# Nanobody design against a DksA C4-type domain protein

The target is a DksA C4-type domain-containing protein from the bacterial family Sphingomonadaceae, and the binder is a nanobody (VHH) of 126 residues.

Target sequence: MSGNDNLLWLDHLPVGWAQLYRDLLSDLAAAGLNVSVDEAKEKFGSLRIHLEPMVPEARPYIAAAEEQSKFTCQKCGDPGEMLMRNRIVATLCPVHGHGFSKPVRPPVVTVYMKPGNISDE

Starting nanobody: QVQLQESGGGLVQPGGSLRLSCAASGFIIGLYSMYWVRQAPEKGLEWVSTIMPRSSTTPYKDSVKGRFTVSRDNAKNTLYLQMNSLKPEDAAQYYCAKGPIGFDPGTGEPWGKGYRGQGTQVTVSS

In silico complex, binder last:
Amino acid sequence: MSGNDNLLWLDHLPVGWAQLYRDLLSDLAAAGLNVSVDEAKEKFGSLRIHLEPMVPEARPYIAAAEEQSKFTCQKCGDPGEMLMRNRIVATLCPVHGHGFSKPVRPPVVTVYMKPGNISDE
Amino acid sequence: QVQLQESGGGLVQPGGSLRLSCAASGFIIGLYSMYWVRQAPEKGLEWVSTIMPRSSTTPYKDSVKGRFTVSRDNAKNTLYLQMNSLKPEDAAQYYCAKGPIGFDPGTGEPWGKGYRGQGTQVTVSS
């Protein structure tokens, strides 16, 4: 088993997320974290990453990459948003989102605001 | 736990300058898009600027371009907004926000799940 096989998962990801995934791996390496990716995929317009074995210190880095994927075009990597066409959900920029529309109902447009001392658990 | 604490607001004359700070804890600021948003009395939240992870591009609302500069210090986990040539229409409560979030292109209103602090007041008076 080789941890340096993590880059092979690029073949399973939308091309527009290639740099996002490479940046994640680079950040993990810079943090001194040796991880083995067990699965990386697109699911409903967002990146999903699973490690085996679990590395708790990698969790913030993976969470950030997964969250950013929801705003990164799957086709080209430019800023994008989650769009829908029929039953297909994808995260796309305005250029590649041609023929898609926002979800059937408008997204809930709320920045969930927390004063600096409030925990959201 | 995510916490954001804005500071550096105050009273300034038109044409003056202020530097806002946003101290972050509970997350690594350099891994997220970060935003400055503002709210004038009896108005909704309005996007001001964005700084993206690893990006040299920092988009600004048109009315503040050339006057405002967003930056961050990853070692201090702190976001900054340098505001120059302040105008009365810049008076507002300013908040930093942890992304990623979207903004309505017509209204500037934020959407999505995000966090912000209590804000810091900027007052511009003649």

Numbering runs sequentially along each chain and follows no antibody scheme. The site on the target includes a helical face, where acidic D23, D27 and E67 accompany a largely nonpolar surface formed by P60, Y61, A64 and F71. It also takes in a strand from V109 to Y112, with K102 and R105 in the loop before it and M113 and P115 in the loop after.

In the starting nanobody, CDR1 residues I28, L31 and Y32 cover target Y61 and A64, while R54 in CDR2 pairs with target D23 and D27. From CDR3, K98 forms a salt bridge with target E67, P100 rests on target E67 and F71, and W111 also meets target F71. Every structure and binding outcome here comes from computation, and nothing is measured. Each trial makes one mutation in the parent, meaning the best design up to that point.

## CDR1 and CDR2 on the helical face

Trial 1 makes R54->S in CDR2, and the variant is predicted to bind more weakly. In the parent, the arginine lies against target D23 and forms salt bridges with both D23 and D27. Serine is short and neutral, and the variant cannot be placed on the target with confidence. The likely reason is that this acidic patch calls for a positive charge with enough reach to meet it. R54 stays.

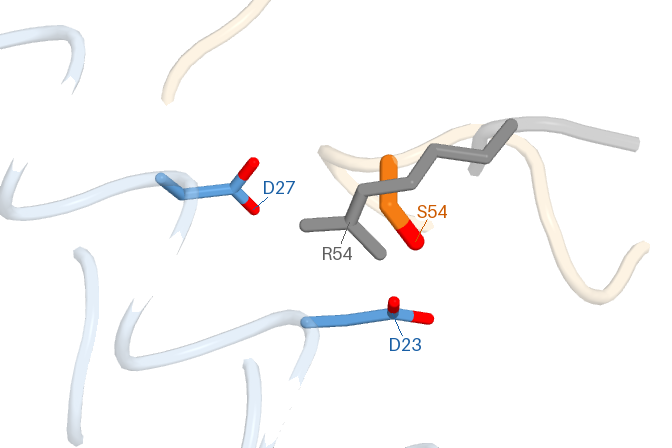
R54->S beside target D23 and D27, with the old side chain in gray, the new one in orange and the target's residues in blue. Each close-up shows one of several predicted models, with close polar atoms joined by dashes; a bond that most other predictions lack is treated as absent in the text.

In trial 2, I28->V in CDR1 is predicted to be harmful. The isoleucine sits against the ring of target Y61, whereas the valine variant has no reliable bound arrangement. Valine keeps the branching and the nonpolar character but is one carbon smaller, which suggests that this contact depends on length as well as hydrophobicity. The parent keeps I28.

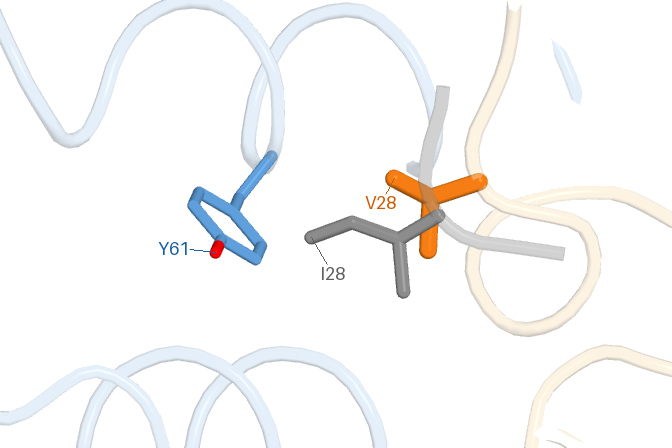
I28->V next to target Y61.

## The base of CDR3 and position 52 of CDR2

Trial 3, G114->F in CDR3, is predicted to be harmless, leaving binding about the same. The glycine only grazes target V111. Phenylalanine leans on target V109, and elsewhere binder Q3 gains a contact with target P115. The added packing brings no clear advantage, so the starting design remains the parent.

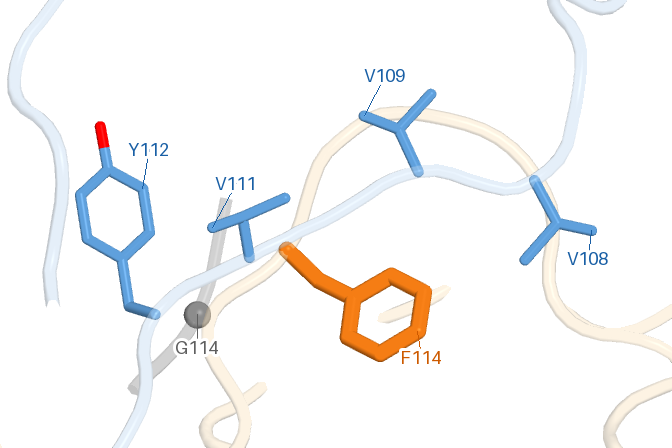
G114->F with target V108, V109, V111 and Y112.

With M52->Y in CDR2, the nanobody of trial 4 is predicted to bind more weakly. The methionine has no consistent contact with the target, and the placement of the tyrosine variant is uncertain, so contacts do not explain the result. A rigid ring may fit poorly where a flexible side chain supports the binder's own loops. The mutation is dropped.

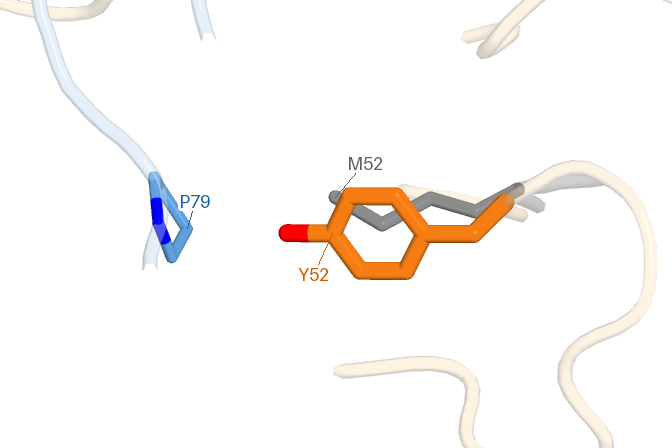
M52->Y with target P79.

Trial 5 makes Y115->I in CDR3, which is predicted to be harmful. The tyrosine makes only glancing contact with target V111, yet with isoleucine no dependable complex emerges. So light a contact hardly accounts for the loss. One possibility is that the aromatic ring helps organize the base of CDR3. Y115 is retained.

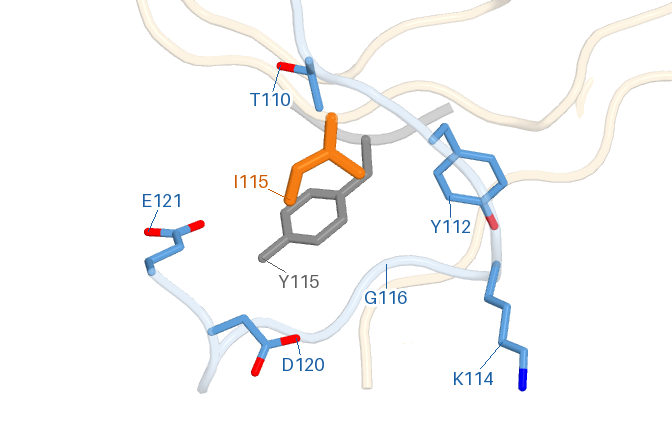
Y115->I with target residues including T110, Y112 and K114.

Weaker binding is predicted for trial 6, K98->I in CDR3. The parent's lysine forms a salt bridge with target E67, which isoleucine cannot make, and the variant's position on the target is unresolved. Offering a nonpolar side chain to a carboxylate probably removes an electrostatic anchor on the helix. The parent is unchanged.

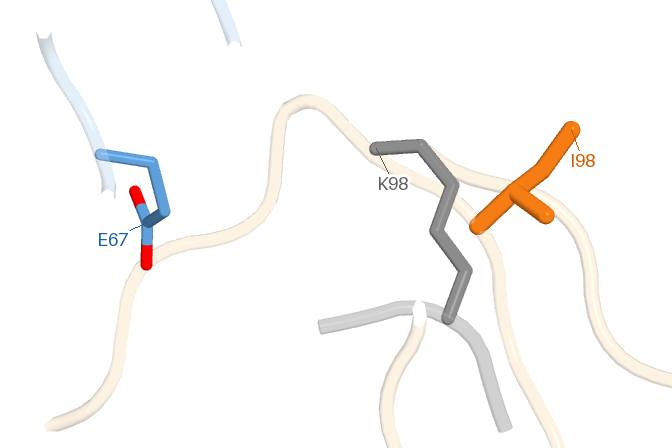
K98->I beside target E67.

Trial 7 makes G114->I in CDR3, and the variant is predicted to bind far more tightly. Where glycine only brushes target V111, I114 forms a backbone-to-backbone hydrogen bond with target V109, and binder G112 gains the same kind of bond to that residue. Binder P100 adds a contact with target Q68, while binder W111 leaves target F71 for P106.

The new hydrogen bonds belong to the main chain, so the side chain probably acts indirectly. Glycine is very flexible, whereas beta-branched isoleucine favors the extended shape needed to pair with a strand. That reading also fits phenylalanine, which is nonpolar but lacks the beta branch and adds packing without these bonds. The G114->I design becomes the parent.

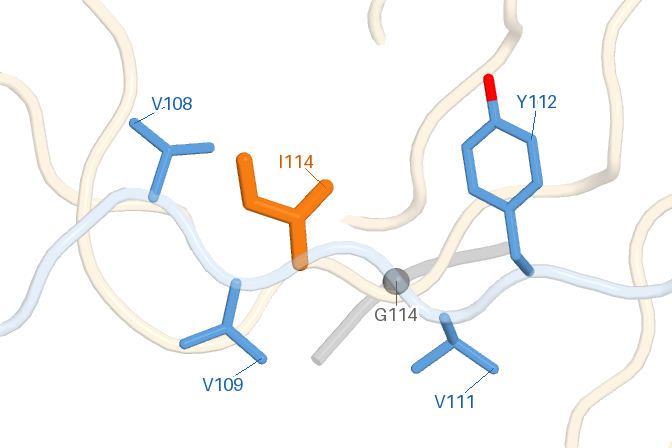
G114->I with target V108, V109, V111 and Y112.

## Loop positions in and around the interface

In trial 8, I29->F in CDR1 is predicted to be very harmful. I29 makes no lasting contact with the target, and the phenylalanine variant yields no trustworthy pose, leaving the contacts silent on the cause. This part of CDR1 often points into the nanobody's body, so a larger residue could displace the neighboring I28 and L31. I29 stays.

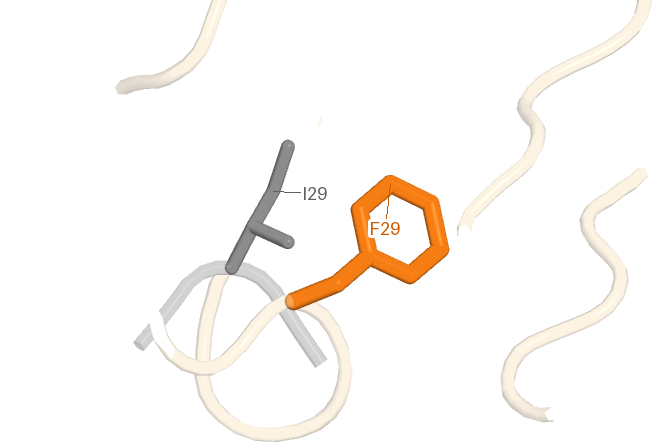
I29->F, with no target residue near enough to be drawn.

Trial 9 reverses a charge in CDR3 with D104->K, and the design is predicted to bind much more weakly. In the current parent, D104 forms a salt bridge with target R105. The lysine variant has no well-defined binding mode, but in the parent's arrangement it would bring like charges together. Exchanging attraction for repulsion is a plausible cause, and D104 is kept.

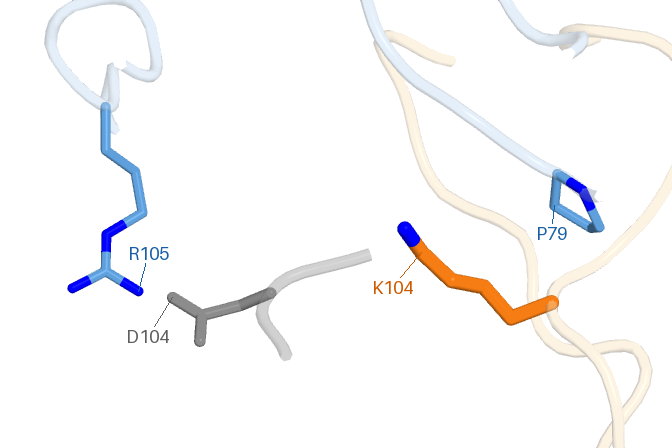
D104->K laid onto the parent's pose, with target P79 and R105.

The CDR3 mutation of trial 10, K113->E, is predicted to be harmful. Lysine lies against target V111, while glutamate contacts target V109 instead. No salt bridge is involved in either case. The long hydrocarbon stem of lysine may suit this valine-rich strand better than a shorter acidic side chain does. The parent retains K113.

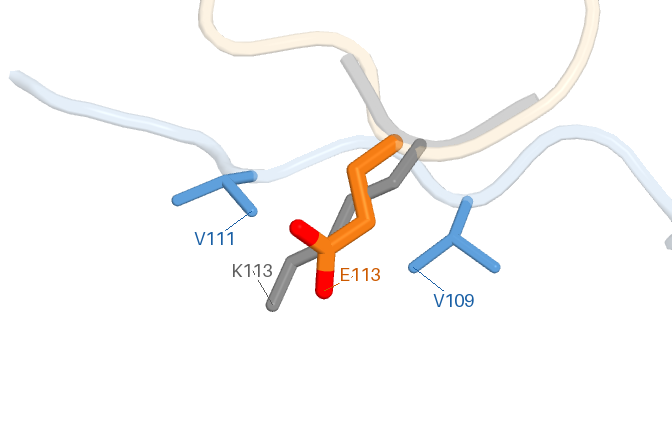
K113->E with target V109 and V111.

Trial 11 makes M52->K in CDR2, and binding is predicted to be far weaker. Neither residue holds a steady contact with the target, although binder W111 loses its contact with target P106. Since both tyrosine and lysine fare worse, methionine may fill a space within the binder that accepts neither a bulky ring nor a charge. The interface contacts cannot confirm this. M52 remains.

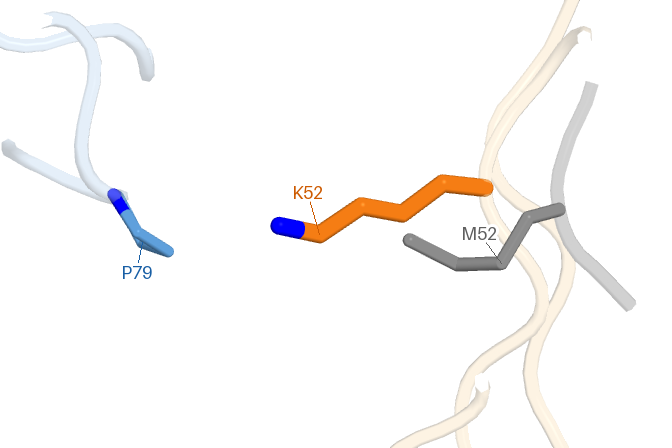
M52->K with target P79.

For P59->Y in CDR2, trial 12, the prediction is weaker binding. Neither proline nor tyrosine engages the target consistently, but the nanobody shifts on the site. Binder G112 and I114 lose their backbone hydrogen bonds to target V109, and binder W111 comes away from target P106. How the change reaches CDR3 is unclear, though it suggests that strand pairing is sensitive to residues outside the contact surface. The mutation is not carried forward.

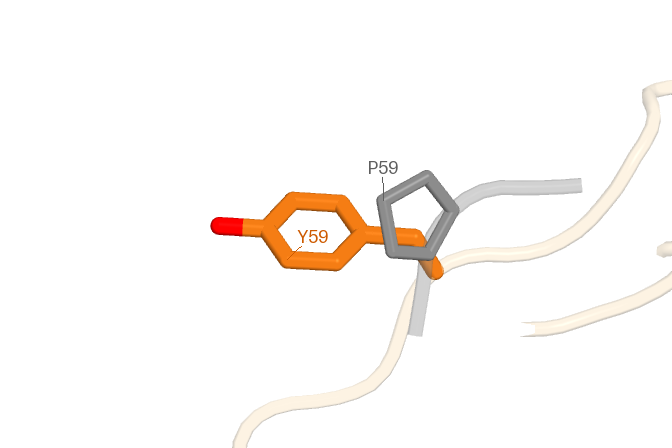
P59->Y, with no target residue within drawing distance.

## CDR3 and CDR1 against the strand and helix

Trial 13 makes G112->L in CDR3, which is predicted to be harmful. The glycine's backbone bonds to target V109, whereas leucine finds no stable partner and the pose moves. Also lost are the bond from binder I114 to target V109, the contact of binder W111 with target P106, and that of binder R116 with target T110. Leucine is probably too bulky for the loop to lie as it does in the parent, which is kept.

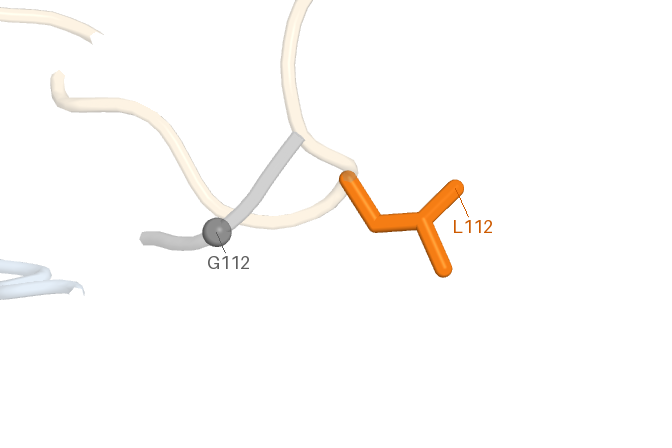
G112->L with the parent laid onto the variant's pose and no target residue close enough to be drawn.

With L31->M in CDR1, the design in trial 14 is predicted to bind far more weakly. Leucine nestles against target Y61 and A64, and the methionine variant cannot be positioned reliably. Both residues are nonpolar and similar in size, so shape is the likely difference: branched leucine may fill this surface better than a flexible, linear chain. L31 stays.

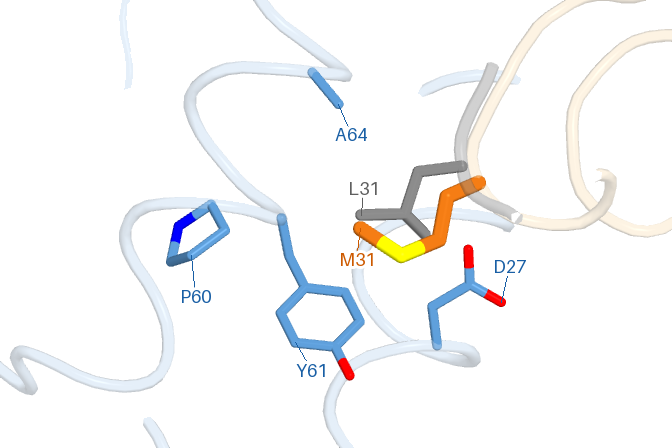
L31->M with target D27, P60, Y61 and A64.

Trial 15 makes G112->S in CDR3, which is predicted to be helpful. Position 112 gives up its backbone hydrogen bond to target V109 and instead rests against target F71. Binder W111 moves from target P106 to F71 and E81, and binder D104 gains a salt bridge with target K102. Serine seems small enough to fit where leucine does not, and it may settle the loop closer to the helix. This mutation is carried forward.

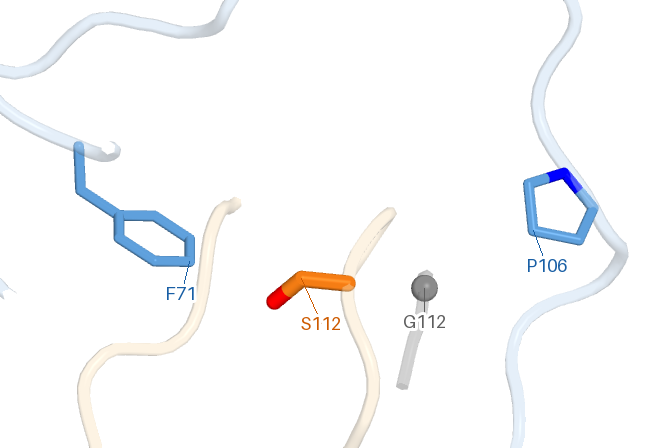
G112->S with target F71 and P106.

## The whole interface

The best design is G112->S/G114->I. It is predicted to bind far more tightly than the start, with moderate confidence in the modelled interface.

Final nanobody: QVQLQESGGGLVQPGGSLRLSCAASGFIIGLYSMYWVRQAPEKGLEWVSTIMPRSSTTPYKDSVKGRFTVSRDNAKNTLYLQMNSLKPEDAAQYYCAKGPIGFDPGTGEPWSKIYRGQGTQVTVSS

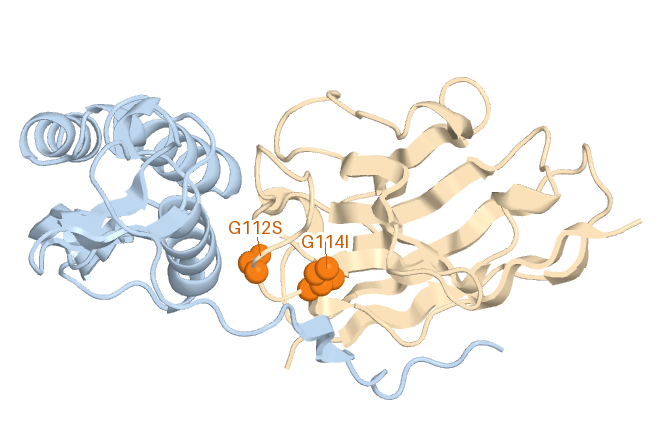
The final complex, with the target in pale blue, the binder in pale orange and the side chains from G112->S/G114->I as orange spheres.

The predictions favor a binder that holds the helical face while pairing with the target strand. On the helices, they favor branched nonpolar residues of a particular size and shape: I28 against target P60 and Y61, and L31 against target Y61 and A64. Binder P100, W111 and a small serine at 112 gather around target F71. Charges are best kept complementary, with R54 facing target D23 and D27, K98 facing target E67, and D104 facing target K102 and R105.

Along the strand, the preferred residue at binder position 114 is beta-branched isoleucine, whose backbone bonds to target V109 and V111 in the final model. Binder R116 continues the pairing with target V111 and M113. Long-chained K113 covers target V109 and V111, and aromatic Y115 covers target V111 and M113. Framework residues V2, Q3, L4 and Q118 add packing around target Y112, M113 and P115.

The predictions argue against removing or reversing the paired charges, placing an acid at binder position 113, or putting a residue as bulky as leucine at 112. Even conservative swaps at binder positions 28 and 31 carry a predicted cost. Binder I29, M52 and P59 are also best preserved, because every replacement tried there is predicted to weaken binding, even though none of them makes steady contact with the target.